Interviewer: What chemical problem does this site pose?

Designer: The target, a DUF3168 domain-containing protein from Chromobacterium, mixes nonpolar and aromatic side chains with charged ones. A binder has to cover the oily surface while leaving the charges paired or in water.

Interviewer: The target sequence is: MSKIEALMRAIEKALKGATPAEDRVSRDLERGYSFGEFPAIVLHQLRDAPLSGSPVGYEYRQLSVELEIQADGDEPHAACDGVLTAAHLALHDSLYSLQDLQQGMIDWDYDEENPALGVCRAQYLLTYRRREGEM

The starting minibinder, 78 residues long, is: MRSLKEILREIVEELREYLKSEGRYNEEAQEFFDEAFKILDSVEDDEEAAEKVLDLYKKEAGFVRKYYKKKFEEEASR

Co-folded model of the target and the binder:
Amino acid sequence: MSKIEALMRAIEKALKGATPAEDRVSRDLERGYSFGEFPAIVLHQLRDAPLSGSPVGYEYRQLSVELEIQADGDEPHAACDGVLTAAHLALHDSLYSLQDLQQGMIDWDYDEENPALGVCRAQYLLTYRRREGEM
Amino acid sequence: MRSLKEILREIVEELREYLKSEGRYNEEAQEFFDEAFKILDSVEDDEEAAEKVLDLYKKEAGFVRKYYKKKFEEEASR
């Protein structure tokens, strides 16, 4: 297993039970959650890129992930904000070598098929290292 | 091919190394890491071990929150 896959699993586990989305945290779920299953988080793996300045024998890298938060109700984006706030704290509490966690872009939208469903997509940038030549 | 537990152990060691380098490795941190390594060494199933280590973090988040609060306060004092 690559360190990327281990980090993705760790992020998913760290989010479960830590937000108003409870255990409704799914990885790469192309079908959204159904009526009565909100709020929810879909975790997306976006990319991984090298960072400069690594010590000999190590490679520092930046893993980019997206939290797609889905919520309904009278104020869907306010509900998304509550989930995002808790998720942000949960990610900073993570032990998995998140030495530098940066929040990236945040976008708000509504679901194309269900306009009553609010969507918030928050990018996170995680710095980690691996031994040169390892995955 | 590295297993999930092997990678998690490495990640936990890297966090411990980081806290030591920051001068933040105290008795509370030592107790936390001793328990984390005990889980990784005694639980045979990789996914179960990962869940137990994360559950330990959730229960002991005060230790981790202290670290993050101090980092935030230092940045805010600039």

What is the evidence?

Designer: Structures and binding outcomes alike are computed, and none has been measured. Each round builds on the best design so far, called the reference, and is compared with it.

Interviewer: What happens with binder Tyr68 to Arg, in helix 3?

Designer: It is predicted to be tolerated, with about the same binding, and the reference stays. Tyrosine rests against target His92, whereas arginine only grazes target Tyr96 and Leu98, so that ring contact seems dispensable.

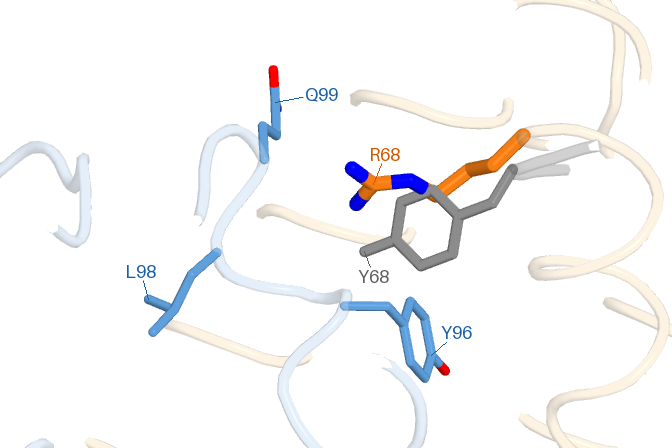
Binder Tyr68 to Arg, with the old side chain gray, the new one orange, and target Tyr96, Leu98 and Gln99 blue. Dashes in these pictures mark polar contacts in a single prediction; the text counts only contacts that most of the models share.

Interviewer: And Lys71 to Leu, further along that helix?

Designer: Computed binding goes down. The lysine has no stable target partner, yet the variant cannot be placed reliably. The contacts do not explain this.

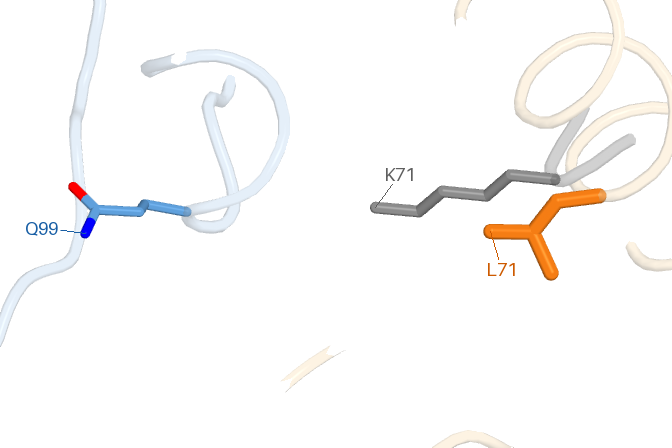
Binder Lys71 to Leu, with target Gln99.

Interviewer: What about Leu15 to Asn in helix 1, with Glu47 to Asp and Tyr57 to Arg in helix 3?

Designer: The modelled interface improves, making this the reference. Leu15 leans on target Leu95; asparagine instead lies against Ser97 and Leu98 and hydrogen-bonds to the backbone of Ser97 and Gln99. An amide plausibly suits that target loop. Binder Asp47 keeps the salt bridge to target Lys13 but drops the one to Arg9, while position 57 moves from target Ser94 and Leu95 to Asp93 and Tyr96. This round cannot apportion the credit.

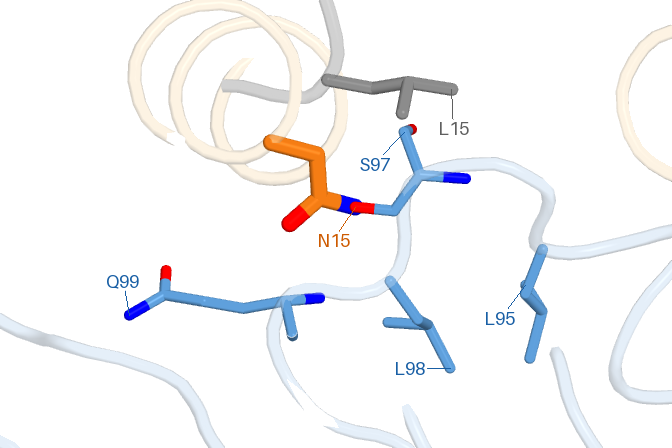
Binder Leu15 to Asn, with target Leu95, Ser97, Leu98 and Gln99.

Interviewer: How do Arg57 to Glu, Lys69 to Ile and Phe72 to Met fare, all in helix 3?

Designer: Predicted affinity falls sharply. Glu57 contacts target Ser94 through Tyr96 but leaves Asp93, perhaps through charge repulsion. Position 69 loses a faint contact with target Glu22, and position 72 its packing against Pro20 and Ala79. The binder shifts, separating its Asp47 from target Lys13.

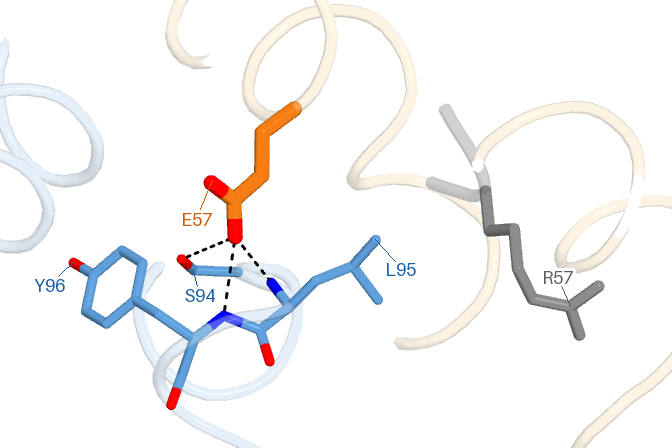
Binder Arg57 to Glu, with target Ser94, Leu95 and Tyr96.

Interviewer: And Asn15 to Ser alone?

Designer: It comes out behind in the prediction. The backbone hydrogen bonds disappear, and serine merely brushes target Leu95 and Gln99. Polarity alone seems insufficient without asparagine's reach.

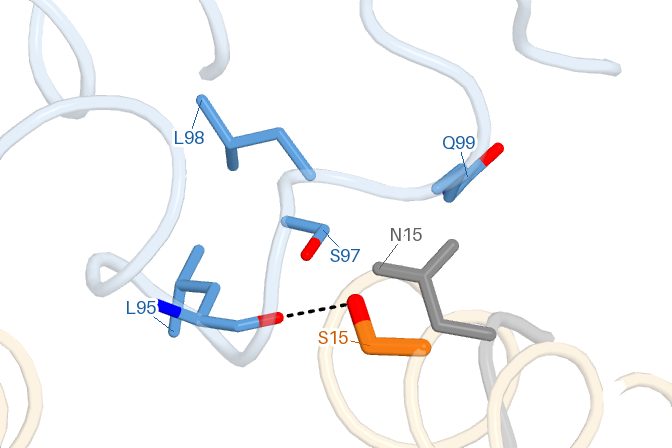
Binder Asn15 to Ser, with target Leu95, Ser97, Leu98 and Gln99.

Interviewer: What does Phe32 to Leu do, in helix 2?

Designer: Computed binding goes up, and the mutation joins the reference. Phenylalanine touches target Tyr96, while leucine has no lasting target contact. Binder Val53 and Arg57 now meet target Leu95, so removing the ring may let helix 3 settle more closely.

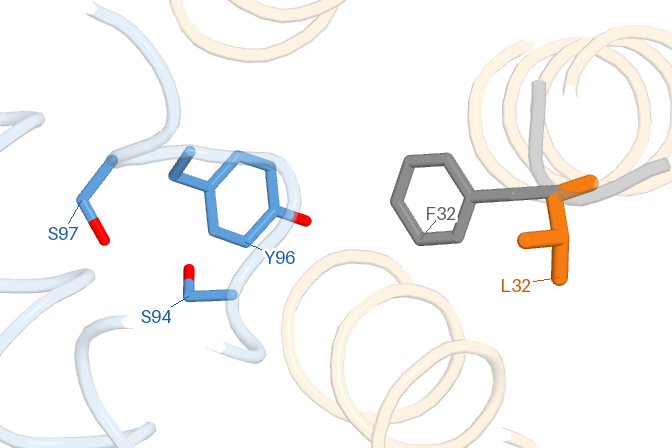
Binder Phe32 to Leu, with target Ser94, Tyr96 and Ser97.

Interviewer: And Leu54 to Phe, in helix 3?

Designer: The modelled interface deteriorates badly. Leucine nestles among target Lys13, Ala14, Ser94 and Tyr96; phenylalanine meets Arg9, Ala10 and Lys13 instead. The ring is probably too bulky for that niche, since the binder moves and its Leu4 and Leu8 lose contacts.

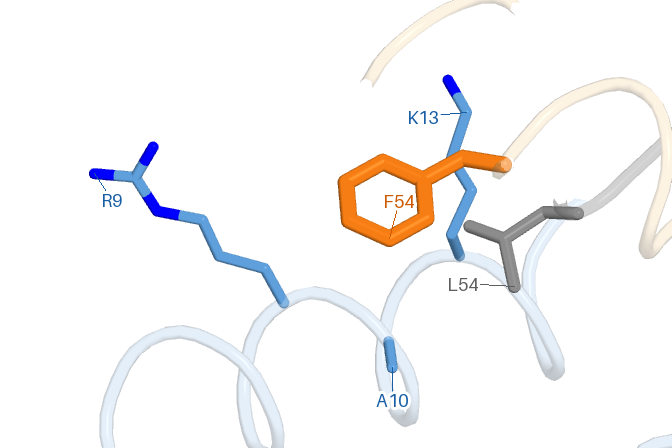
Binder Leu54 to Phe, with target Arg9, Ala10 and Lys13.

Interviewer: What about Leu8 to Met, in helix 1?

Designer: That is predicted to be very damaging. Leucine spans target Ala6 and Tyr96, but methionine only skims Ala10 and Tyr96. The binder repositions, and its Val12 leaves target Tyr96. A flexible, unbranched chain may brace this patch less well.

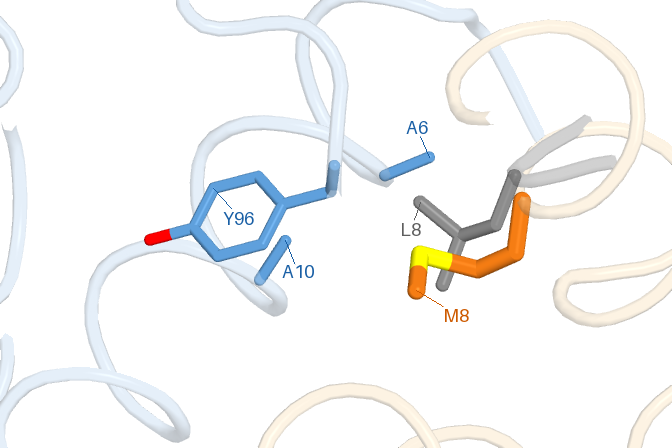
Binder Leu8 to Met, with target Ala6, Ala10 and Tyr96.

Interviewer: And Arg65 to Ala, in helix 3?

Designer: Computed binding goes down steeply. The salt bridge to target Asp93 vanishes, and alanine sits against target Ala18 in an altered pose. That charge pair may help hold the helix in register.

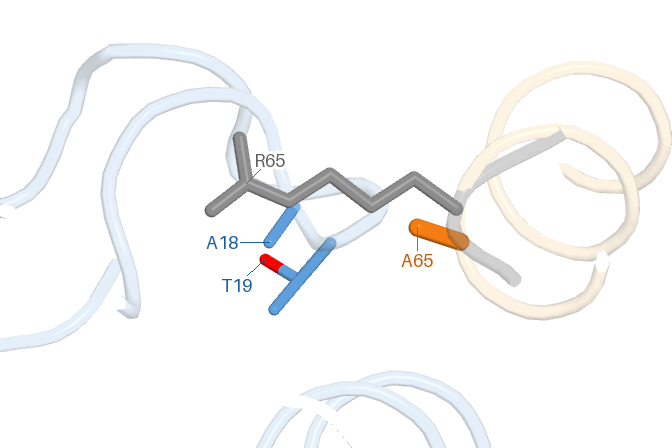
Binder Arg65 to Ala, with target Ala18 and Thr19.

Interviewer: What follows from Glu17 to Gly in helix 1, with Ala49 to Ser and Ala50 to Arg in helix 3?

Designer: They come out far behind in the prediction, with no dependable binding arrangement. In the reference, Glu17 pairs with target Arg129, Ala49 grazes target Tyr96, and Ala50 fits against target Lys13 with a backbone hydrogen bond to Tyr96. Glycine removes a charge and may loosen the helix, while arginine could crowd and repel Lys13.

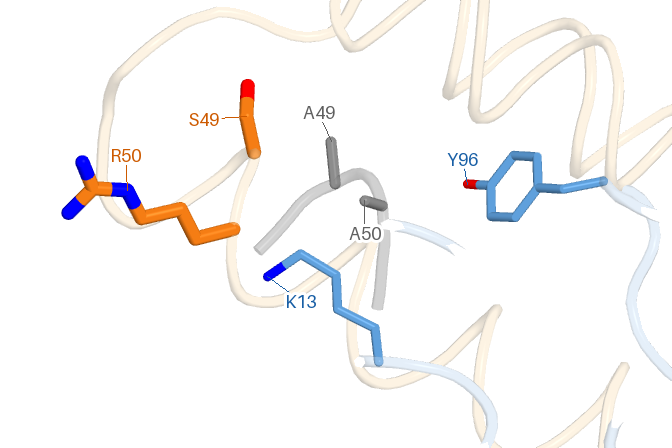
Binder Ala50 to Arg and Ala49 to Ser, with target Lys13 and Tyr96.

Interviewer: And Glu10 to Trp, in helix 1?

Designer: Predicted affinity falls a long way. Glutamate forms a salt bridge with target Lys3, despite lying near target Glu134. Tryptophan yields no trustworthy pose, possibly because of the lost charge, the added bulk or both.

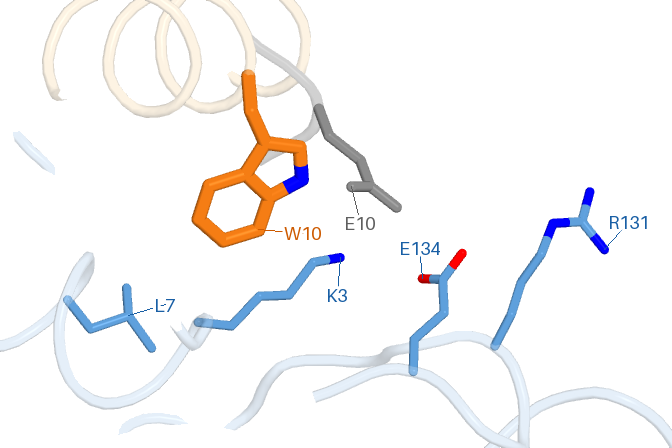
Binder Glu10 to Trp, with target Lys3, Leu7, Arg131 and Glu134.

Interviewer: What about its neighbour, Ile11 to Glu?

Designer: The modelled interface deteriorates severely, and the binder's placement becomes uncertain. Isoleucine covers target Lys3, Leu7 and Tyr96. Burying a carboxylate in that largely nonpolar spot is probably costly, even beside a lysine.

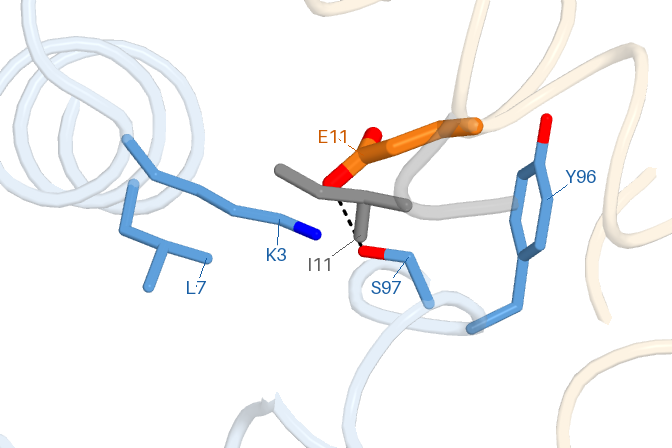
Binder Ile11 to Glu, with target Lys3, Leu7, Tyr96 and Ser97.

Interviewer: How about Leu8 to Ile and Glu14 to Tyr in helix 1, plus Arg57 to Leu?

Designer: Together they are predicted to be highly damaging, and no convincing complex emerges. Tyrosine cannot replace Glu14's salt bridges to target Lys3 and Arg129. Leucine lacks the polar tip of Arg57, which hydrogen-bonds to the backbone of target Asp93, and isoleucine may fit target Ala6 and Tyr96 differently. Any of these could contribute.

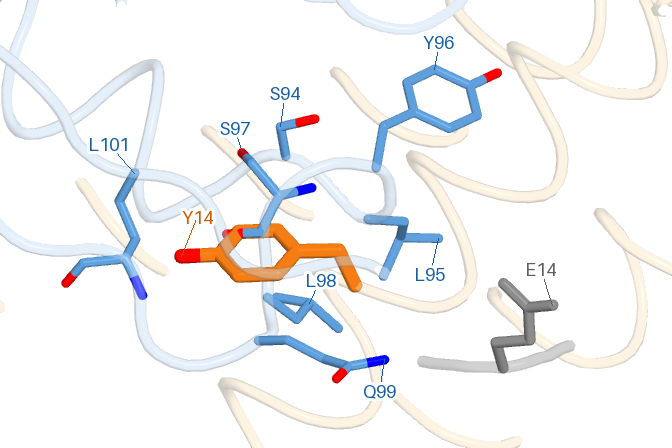
Binder Glu14 to Tyr, overlaid on the earlier pose, with target Ser94 through Gln99.

Interviewer: And Ala36 to Leu in helix 2, with Ala50 to Lys and Glu51 to Pro in helix 3?

Designer: Computed binding goes down heavily, leaving the pose unresolved. Ala36 only brushes target Leu95, but Ala50 and Glu51 both lie against target Lys13, the glutamate as a salt bridge. Lysine would bring a like charge there, while proline removes the acid and may distort the helix.

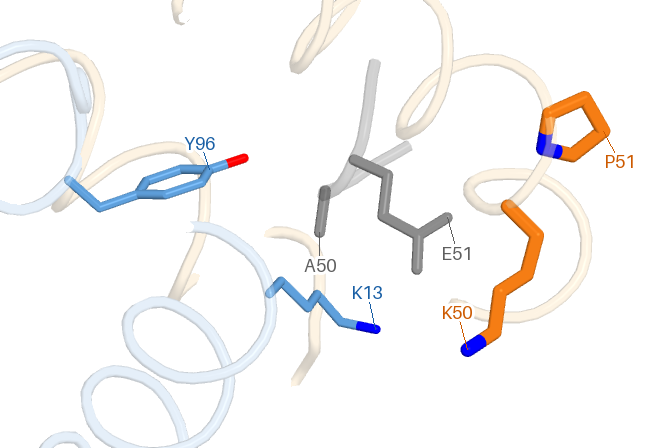
Binder Ala50 to Lys and Glu51 to Pro, with target Lys13 and Tyr96.

Interviewer: What of Glu14 to Thr, Asp47 to Tyr and Leu54 to Ile?

Designer: This variant comes out far behind in the prediction, without a reliable pose. It removes acids that pair with target Lys3, Arg129 and Lys13. Isoleucine also branches closer to the backbone and may fit poorly beside target Ala14 and Ser94. These effects cannot be separated.

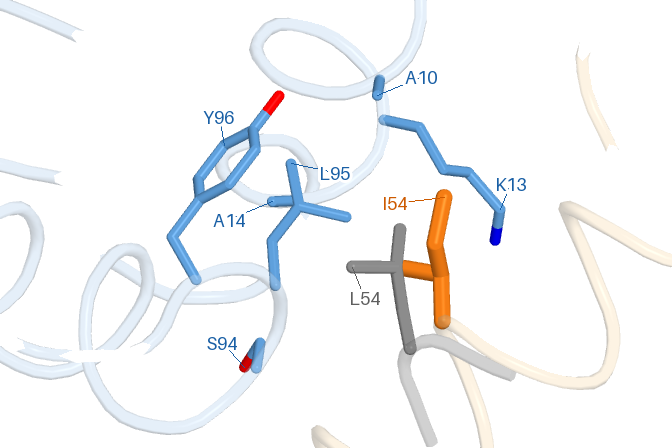
Binder Leu54 to Ile, with target Lys13, Ala14, Ser94 and Tyr96.

Interviewer: And Glu51 to Asp, Glu60 to Tyr and Lys71 to Arg, all in helix 3?

Designer: Predicted affinity rises, and all three are kept. The shorter Asp51 retains the salt bridge to target Lys13 but no longer packs against it. Positions 60 and 71 have no consistent target contact before or after. The binder shifts, and its Arg57 leaves target Leu95 to touch Ala14 and hydrogen-bond to its backbone. Binder Arg2 gains a backbone hydrogen bond with target Met1. The new seating may explain the gain, but no single mutation can claim it.

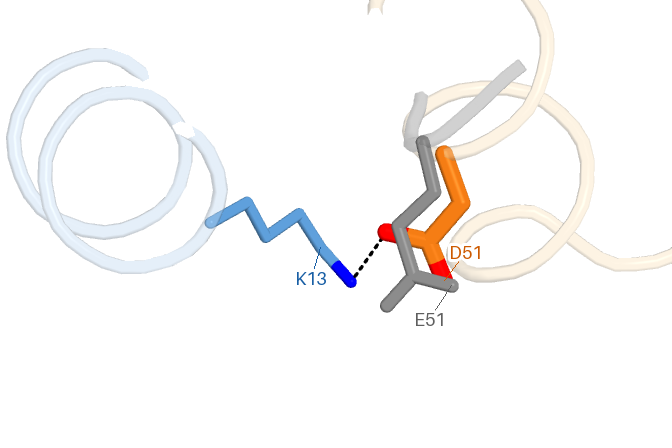
Binder Glu51 to Asp, with target Lys13.

Interviewer: Which design is best overall?

Designer: That one, far ahead of the start in the prediction. It carries Leu15 to Asn, Phe32 to Leu, Glu47 to Asp, Glu51 to Asp, Tyr57 to Arg, Glu60 to Tyr and Lys71 to Arg.

Its sequence is: MRSLKEILREIVEENREYLKSEGRYNEEAQELFDEAFKILDSVEDDDEAADKVLDLRKKYAGFVRKYYKKRFEEEASR

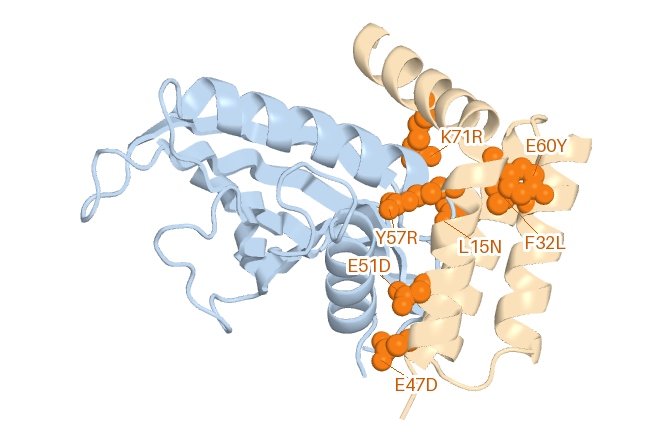
The final complex, with the target pale blue, the binder pale orange and side chains that differ from the start as orange spheres.

Interviewer: So what does this target want from a binder?

Designer: On helix 1, the predictions favor branched nonpolar side chains, with leucine at 8 and isoleucine at 11, the latter against target Lys3 and Leu7. Glutamates at 10, 14 and 17 answer target Lys3 and Arg129, and asparagine at 15 reaches the target backbone around Leu95. On helix 2, leucine is preferred to phenylalanine at 32.

On helix 3, they favor acids at 47 and 51 and a small residue at 50 around target Lys13, plus arginine at 57 for backbone hydrogen bonds. Those preferences, like the ones at 14 and 17, rest on combined mutations. Single mutations support leucine at 54 and arginine at 65, although the latter's salt bridge to target Asp93 is not among the final contacts. The predictions argue against extra bulk at 54, methionine at 8, a charge at 11, and removing the acids that face the target's basic residues.